The target is a bacterial restriction endonuclease: MEHKFQAYLHENYSYVEGSSAKGIDFPELLVDMKVTSIRQPQSSCPFKSARQKIFGLGYSLLVFVYDKTDDEKSHTGQLNIVHTIFVNSERTADFQTTSGIVKIIENEGNKDDLLAFFSERMLPVDEIEANRIADELLKEIPEIGYLTISNALQWRLQYRRVIEKADEVSGIIRVR

The starting binder is a nanobody, numbered sequentially along its chain: EVQLVESGGGLVQAGGSLRLSCVASGIIIRNSIIAWYRQPPGNERDWVATIIGSLIEYADSVKGRFTVSRDNAKNTLYLQMNSLEPEDTATYYCWDIRRNIWGQGTLVTVSS

Co-folded model of the target and the binder:
């Protein structure tokens, strides 16, 4: 898929003169690109991190959502980009995790309530790190994230919610 | 203070060409995500093109006719508009997406 998407970008998008086309990696922008199907918009999660579920990935996302169609004339599949969504870094946190934390804090919950919540969600965090995170959250409530970071057998970043909420939530912007 | 200033608009005959400029100050344009938008008279703003790092994406209605380029030394983004049609008549804006900062726009009028 990545090879086909890179070929698609080369065939269908222009690049700024003098810029490298090697990988579409925007380190100076702290932006990573993700390519996903409209039918099941997700990608592998590279880390099992409690901090990323709570605070976000540490970088922004540019999500290209395609719908694949077959071209009868050429006997090939065609990738059609149907959405391009920019997700600001603080919106890349997990929706259920951040919503639960915000609810606890807004209902005047304490550190023990947060620690119990982390345990209930089976966040991958030891006692020392859990206490540090809880202390940080009591000082500054997190933004609600809009990814779903599922952890059944393999952790996945799921993009359905950011596609639906583009232009409706601050930091989730429809480019296309 | 961050500022975007468009220029280069004017009156042009159908089939003609114009080059618009977006001069940035207070930011480094190479490190920004900038879009060109246009607003036809009496209508909502329409997306034209976006530059993200080295990647440029165009609206279907302008592909092959419009070209975005960037001069990092002048901190300027350009929109080269060729084969202009009356429906390209609009005020053209550049927009810094992350900072939500718009320029004041430059008017392009394409006569038939």
């Amino acid at each position: 898929m990545e090879h086909k998407f890179q070929a698609y970008l080369h065939e269908n998008y222009s690049y700024v003169e003098g810029s490298s086309a090697k990988g579409i990696d925007f380190p100076e922008l702290l932006v990573d690109m993700k390519v996903t199907s409209i039918r099941q918009p997700q990608s592998s999660c590279p880390f099992k991190s409690a901090r990323q579920k709570i605070f976000g990935l540490g970088y922004s996302l540019l999500v290209f959502v395609y719908d694949k169609t077959d071209d009868e004339k050429s006997h090939t599949g065609q990738l059609n980009i149907v959405h391009t969504i920019f997700v600001n870094s603080e919106r890349t946190a997990d929706f259920q995790t951040t919503s639960g934390i915000v609810k606890i804090i807004e209902n005047e919950g304490n550190k023990d309530d947060l620690l119990a919540f982390f345990s209930e969600r089976m966040l991958p965090v030891d006692e020392i790190e859990a206490n540090r995170i809880a202390d940080e959250l009591l000082k500054e409530i997190p933004e609600i994230g809009y990814l779903t970071i599922s952890n059944a057998l393999q952790w996945r970043l799921q993009y359905r919610r950011v596609i639906e909420k583009a232009d409706e939530v601050s930091g989730i912007i429809r480019v296309r | 203070e961050v500022q975007l200033v468009e220029s280069g608009g004017g009156l042009v005959q159908a089939g003609g060409s114009l080059r618009l400029s977006c001069v940035a100050s207070g930011i480094i344009i190479r490190n920004s995500i900038i879009a060109w938008y246009r607003q036809p008279p009496g209508n909502e703003r329409d997306w034209v093109a976006t530059i993200i790092g080295s990647l440029i994406e165009y609206a279907d209605s302008v592909k092959g006719r419009f070209t975005v380029s960037r001069d990092n030394a002048k901190n300027t983004l350009y929109l080269q508009m060729n084969s202009l049609e009356p429906e390209d008549t609009a005020t053209y804006y550049c927009w810094d997406i992350r900072r939500n900062i718009w320029g004041q726009g430059t008017l392009v009028t394409v006569s038939s």

Nothing here is measured in a lab; every structure and every outcome is a computer prediction.

Does T50K strengthen the binder's hold on the target? Binder Thr50 lies in CDR2 and has no assignable contacts, since the starting design cannot be placed reliably. No, predicted binding gets weaker. The variant's position is just as uncertain, so contacts offer no explanation. The start remains the incumbent, the best design so far.

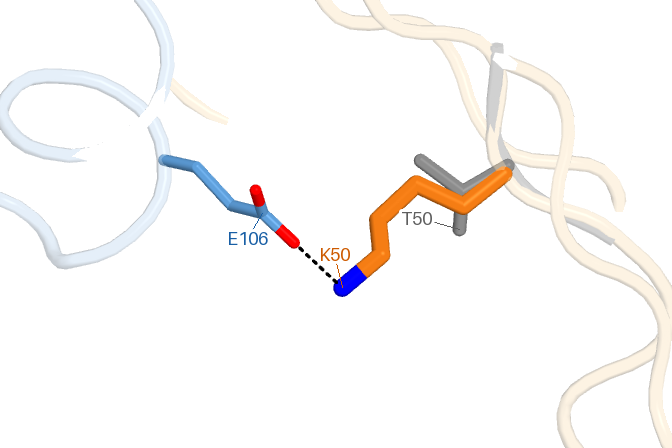
T50K near target Glu106, with the old binder laid onto the new pose; in close-ups, old side chains are gray, new ones orange and target residues blue. Throughout, dashed lines are the polar contacts of just the one model drawn; the description keeps to bonds found in a majority of the models.

Do S54D, L55M and I97L together disrupt association? Binder Ser54 and Leu55 sit in CDR2 and Ile97 in CDR3, all without known partners. No, modelled association is promoted, and this becomes the incumbent. Asp54 hydrogen-bonds to target Ser19 and pairs backbones with target Val16. Met55 nestles against the target's Tyr13, Tyr15 and Phe26, and Leu97 against its Phe86 and Ile173. Strand pairing and hydrophobic burial probably cooperate, though this step cannot divide the credit.

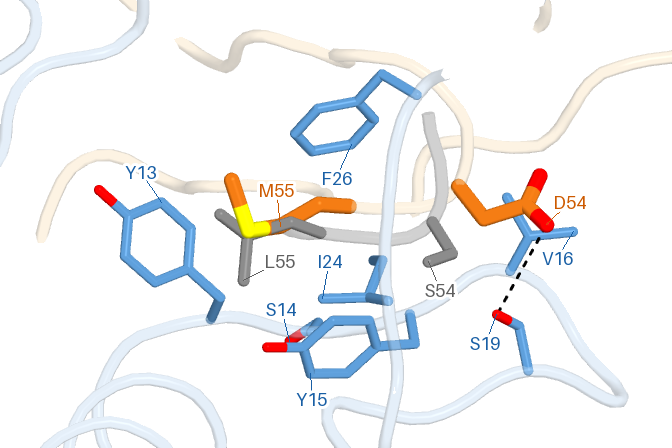
L55M and S54D, with target Tyr13, Tyr15, Val16, Ser19 and Phe26.

Is the binder improved by D54L, M55W and R98M? Binder Asp54 holds target Val16 and Ser19, and Met55 meets the target's aromatic cluster. Arg98, in CDR3, bonds to the backbone of target Leu29 and leans on its Phe86 and Asn88. It appears not; predicted binding worsens sharply. No dependable pose survives. Lost side-chain hydrogen bonds or tryptophan's bulk could each be responsible.

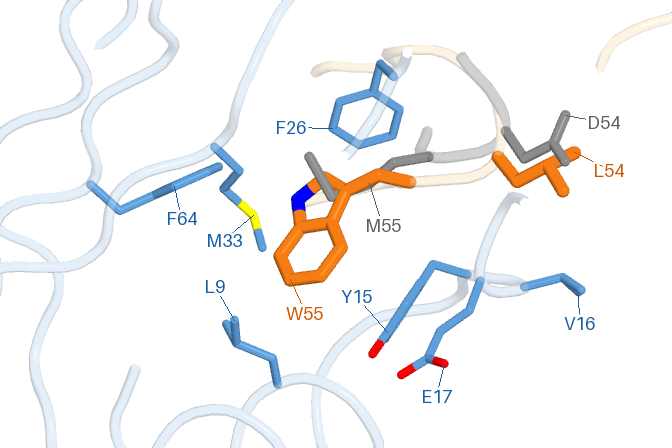
M55W and D54L, with target Leu9, Tyr15, Val16 and Phe26.

Does Y58R tighten the binder's grip? Binder Tyr58, in CDR2, rests against Ser14 on a target strand. No, computed binding gets weaker. The complex is no longer well defined, perhaps because a flexible, charged chain supports this edge less well than a flat ring.

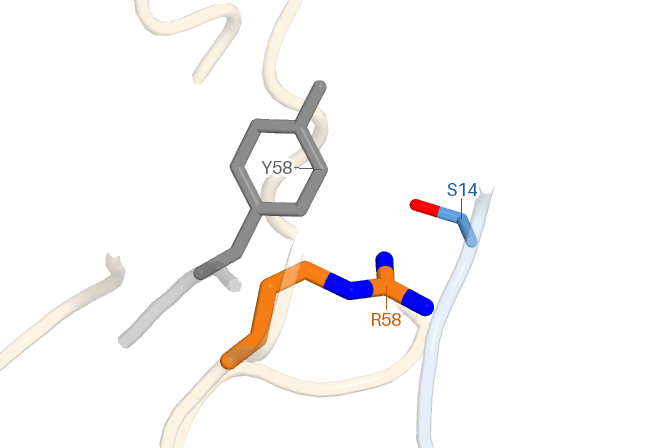
Y58R, with target Ser14.

Does D54E disrupt association? Binder Asp54 pairs with the backbone of target Val16 and hydrogen-bonds to target Ser19. Yes, association is predicted to suffer. The binder has no clear placement. Glutamate keeps the charge, so its extra methylene is the likely problem, carrying the carboxylate beyond its best position.

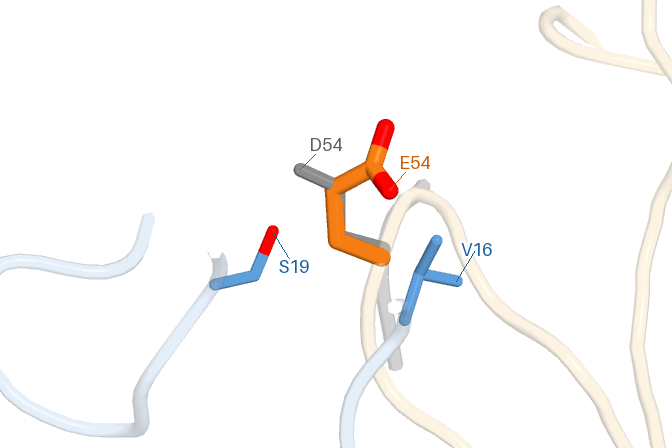
D54E, with target Val16 and Ser19.

Is the binder improved by D54S? This swaps the same aspartate, lying against target Val16 and Ser19, for the original serine. It appears not; modelled binding is far worse. The pose becomes unreliable even with binder Met55 and Leu97 present. A small hydroxyl apparently cannot replace a carboxylate with just the right reach.

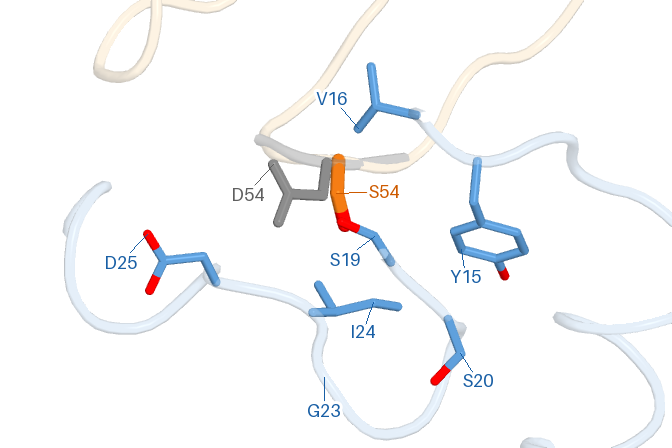
D54S, with target Tyr15, Val16, Ser19 and Ile24.

Do S32N, G53I and I56S strengthen the hold? Binder Ser32, in CDR1, grazes target Leu29, while Gly53, in CDR2, brushes target Val16, Phe26 and Leu29. Its CDR2 neighbor Ile56 pairs backbones with target Ser14 and lies against Val16. No, predicted binding gets weaker. The binder shifts: Ile53 reaches target Phe26, Ser56 only skims target Tyr13, and Asn32 has no lasting partner. Binder Trp47 and Trp95 gain contacts near the target's C-terminus, but Asp54 loses its hydrogen bonds. The broken strand pairing probably outweighs the gains, although no single change can be blamed.

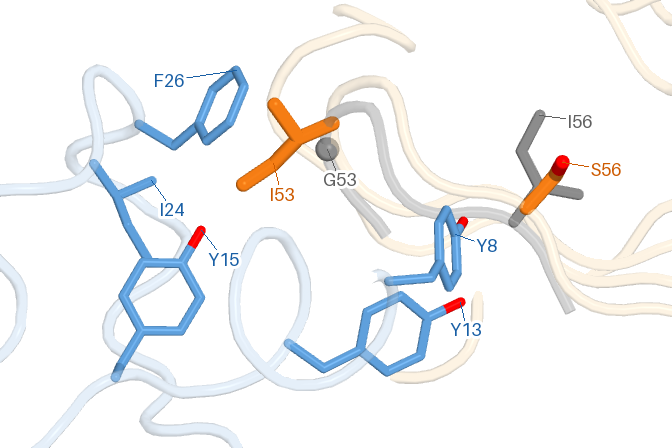
I56S and G53I, with target Tyr13, Tyr15 and Phe26 and the old binder laid onto the new pose.

Does L97D disrupt association? Binder Leu97 covers Phe86 and Ile173, both on target strands. Yes, computed association is severely disrupted. No trustworthy pose remains, probably because a charge pressed onto this hydrophobic patch sheds water with little in return.

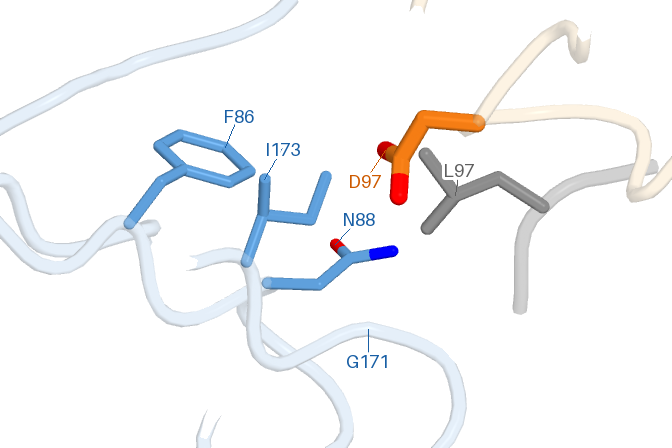
L97D, with target Phe86, Asn88, Gly171 and Ile173.

Is the binder improved by R98F? Binder Arg98 bonds to the backbone of target Leu29 and lies along target Phe86 and Asn88. It appears not; predicted binding worsens greatly. The binder's position becomes uncertain. A broad, rigid ring may fit poorly where a flexible chain sat, and it cannot make the same hydrogen bond.

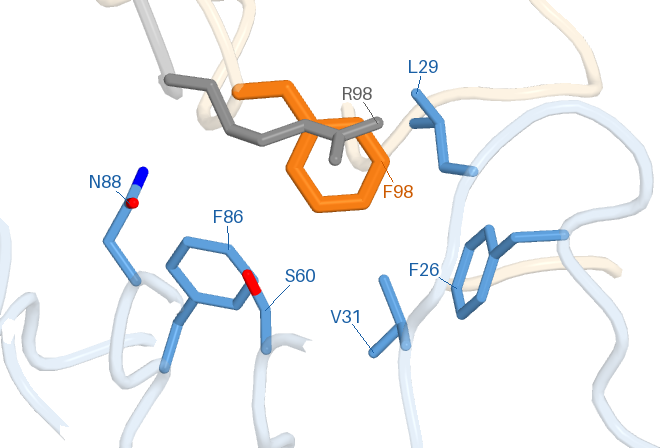
R98F, with target Phe26, Leu29, Phe86 and Asn88.

Does L97I strengthen the hold? Binder Leu97 sits on target Phe86 and Ile173, and this change restores the starting residue. No, modelled binding gets weaker. The pose loses definition. Since the two side chains are isomers, shape probably matters as well as hydrophobicity, with leucine's more distant branch suiting the patch.

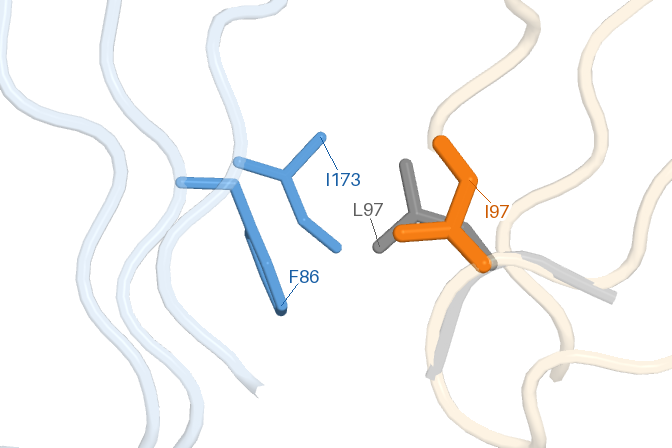
L97I, with target Phe86 and Ile173.

Does S32Y disrupt association? Binder Ser32 makes only glancing contact with Leu29, on a target helix. Yes, a large disruption is predicted. The binder no longer settles in a credible position, suggesting that there is little room here for a big ring.

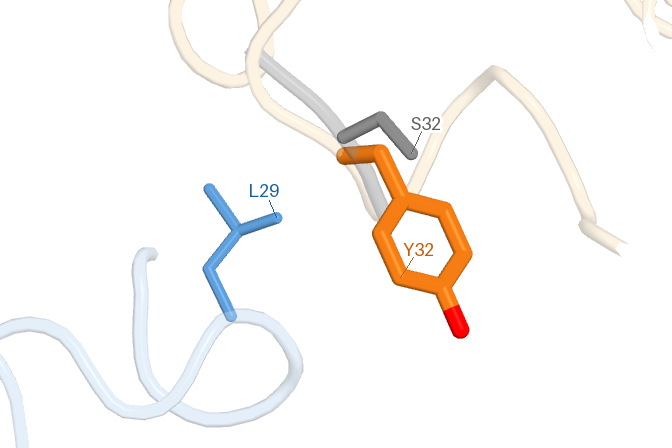
S32Y, with target Leu29.

Is the binder improved by I56L? Binder Ile56 pairs backbones with target Ser14 and presses against Ser14 and Val16. It appears not; computed binding worsens. The arrangement becomes doubtful. Isoleucine branches close to the backbone and favors an extended strand, so it may support this pairing better than leucine does.

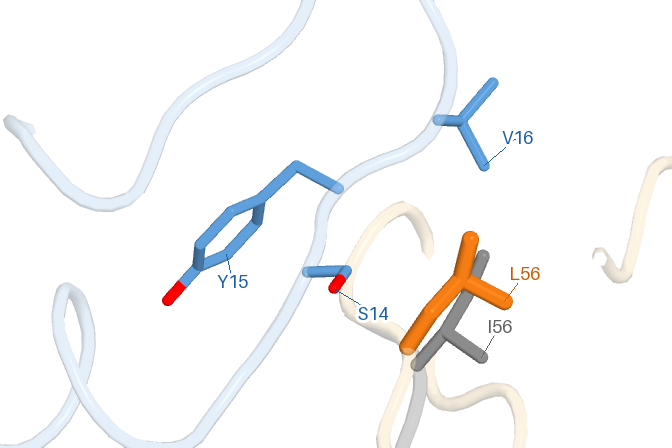
I56L, with target Ser14, Tyr15 and Val16.

Do R30S, E57K and R98L strengthen the hold? Binder Arg30, in CDR1, lightly touches target Glu28 and Leu29. Glu57, in CDR2, rests on target Tyr13 and forms a salt bridge with target Arg176, while Arg98 meets target Leu29, Phe86 and Asn88. No, predicted binding stays roughly where it was, and the incumbent stands. In a shifted pose, Ser30 has no regular partner, Lys57 keeps target Tyr13, and Leu98 lies against target Leu29 and Phe86. Binder Ile33 trades target Phe86 for Phe26 and Leu62. Gains and losses may cancel, but Arg98's hydrogen bond seems dispensable in this combination.

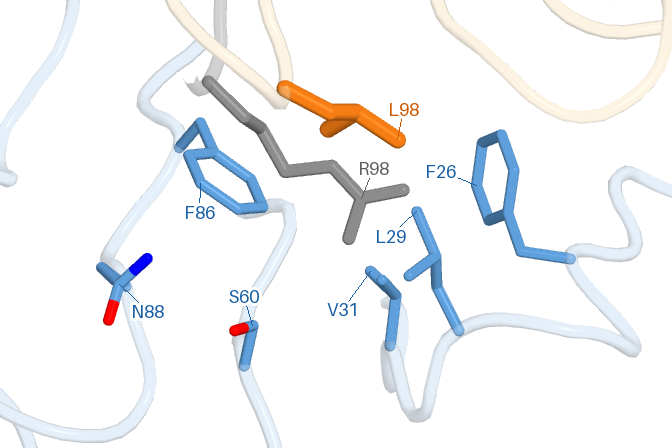
R98L, with target Phe26, Leu29, Phe86 and Asn88.

Does N100E disrupt association? Binder Asn100, in CDR3, has no consistent contact with the target. No, modelled association is promoted, and the change joins the incumbent. Glu100 hydrogen-bonds to target Ser170 and the backbone of Gly171, and lies against Ile173, which binder Trp95 now also reaches. The longer side chain probably spans a gap to this target loop that asparagine could not.

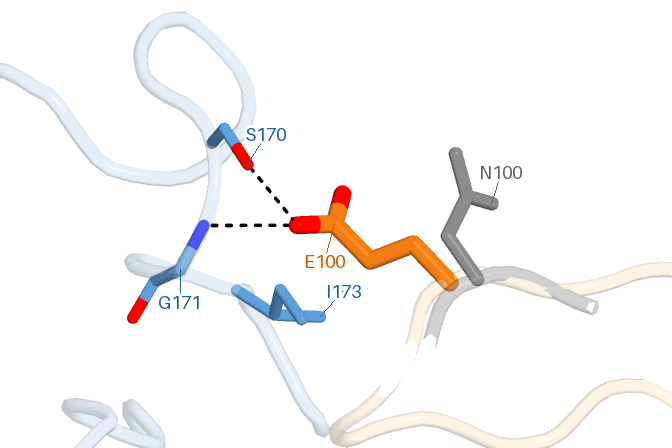
N100E, with target Ser170, Gly171 and Ile173.

Is the binder improved by I56T, W95S and R98E? Binder Ile56 lines target Ser14 and Val16, and Trp95, in CDR3, touches target Ile173. Arg98 now bonds to the backbones of target Leu29 and Leu30 while resting on Phe86. It appears not; predicted binding falls steeply. No convincing pose emerges. Reduced hydrophobic contact and an acid facing backbone carbonyls are both plausible causes, but this step cannot separate them.

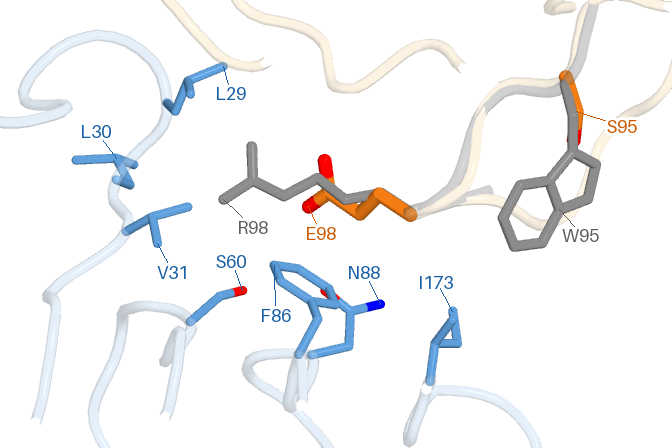
R98E and W95S, with target Leu29, Leu30, Phe86 and Ile173 and the variant laid onto the earlier design's pose.

Does E57K by itself strengthen the hold? Binder Glu57 rests on target Tyr13 and forms a salt bridge with target Arg176. Yes, it strengthens computed binding and enters the incumbent. Lys57 keeps the tyrosine contact but gives up the bridge, and binder Tyr58 leaves target Ser14. Meanwhile binder Trp47 meets target Arg176, Ile52 meets Leu62, and Leu97 meets Val175. Releasing the bridge may let the surfaces settle more closely.

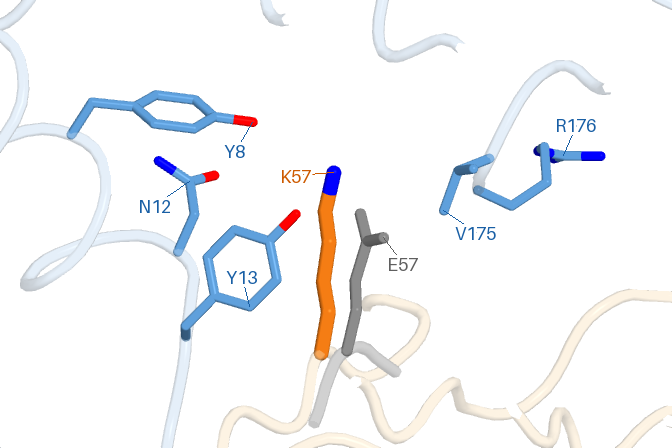
E57K, with target Asn12, Tyr13, Val175 and Arg176.

Does S32A disrupt association? Binder Ser32 just brushes target Leu29. No, predicted association is essentially unaffected, and the incumbent stays. Ala32 makes the same light contact, suggesting that small size matters more here than the hydroxyl.

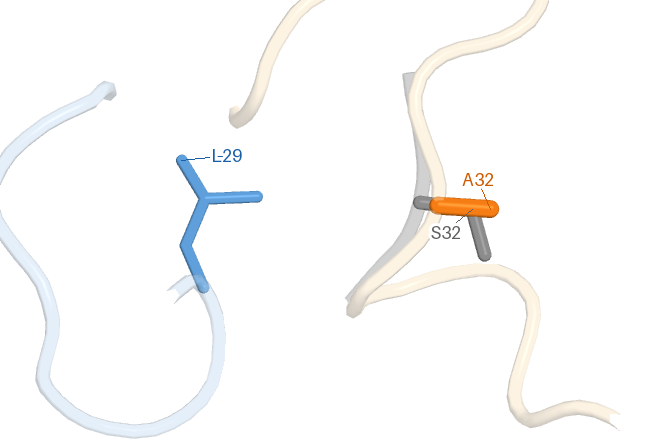
S32A, with target Leu29.

The best design carries S54D, L55M, E57K, I97L and N100E, with a well-defined modelled interface and far better predicted binding than the start: EVQLVESGGGLVQAGGSLRLSCVASGIIIRNSIIAWYRQPPGNERDWVATIIGDMIKYADSVKGRFTVSRDNAKNTLYLQMNSLEPEDTATYYCWDLRREIWGQGTLVTVSS

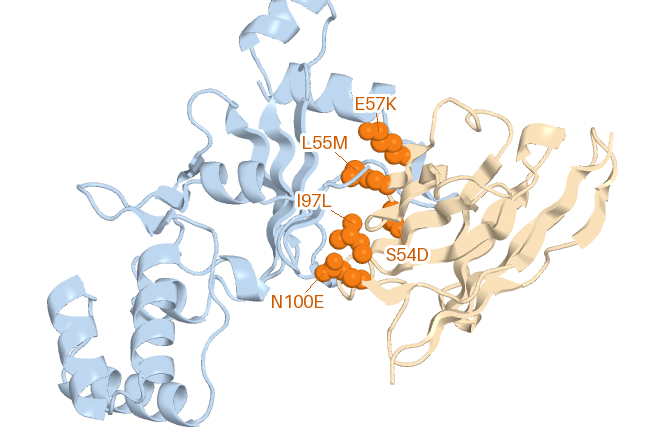
The whole final complex, with the target pale blue, the binder pale orange and side chains that differ from the start as orange spheres.

The predictions favor a binder that grips this target with both CDR2 and CDR3. In CDR2, positions 54 and 56 pair backbones with target Val16 and Ser14. Position 54 prefers aspartate, which also bonds to target Ser19, and position 56 prefers hydrophobic, strand-forming isoleucine. Between them, flexible Met55 sits among target Leu9, Tyr13, Tyr15, Ile24 and Phe26, though it is never changed alone. Lysine is favored over glutamate at binder position 57, even at the cost of a salt bridge.

In CDR3, the predictions favor leucine at 97 against target Phe86, Ile173 and Val175, and glutamate at 100 to reach target Ser170 and Gly171. Arg98 suits the backbone of target Leu29 and the ring of Phe86, with leucine tolerated in one combination. Binder Trp95 adds cover for target Ile173, while in CDR1 Arg30 forms a salt bridge with target Glu28 and Ile33 rests on target Phe86.

The predictions argue against bulk at binder position 32, aspartate at 97, phenylalanine at 98 and arginine at 58. They also discourage seemingly mild swaps at 54, 56 and 97, where exact length and branching appear to count.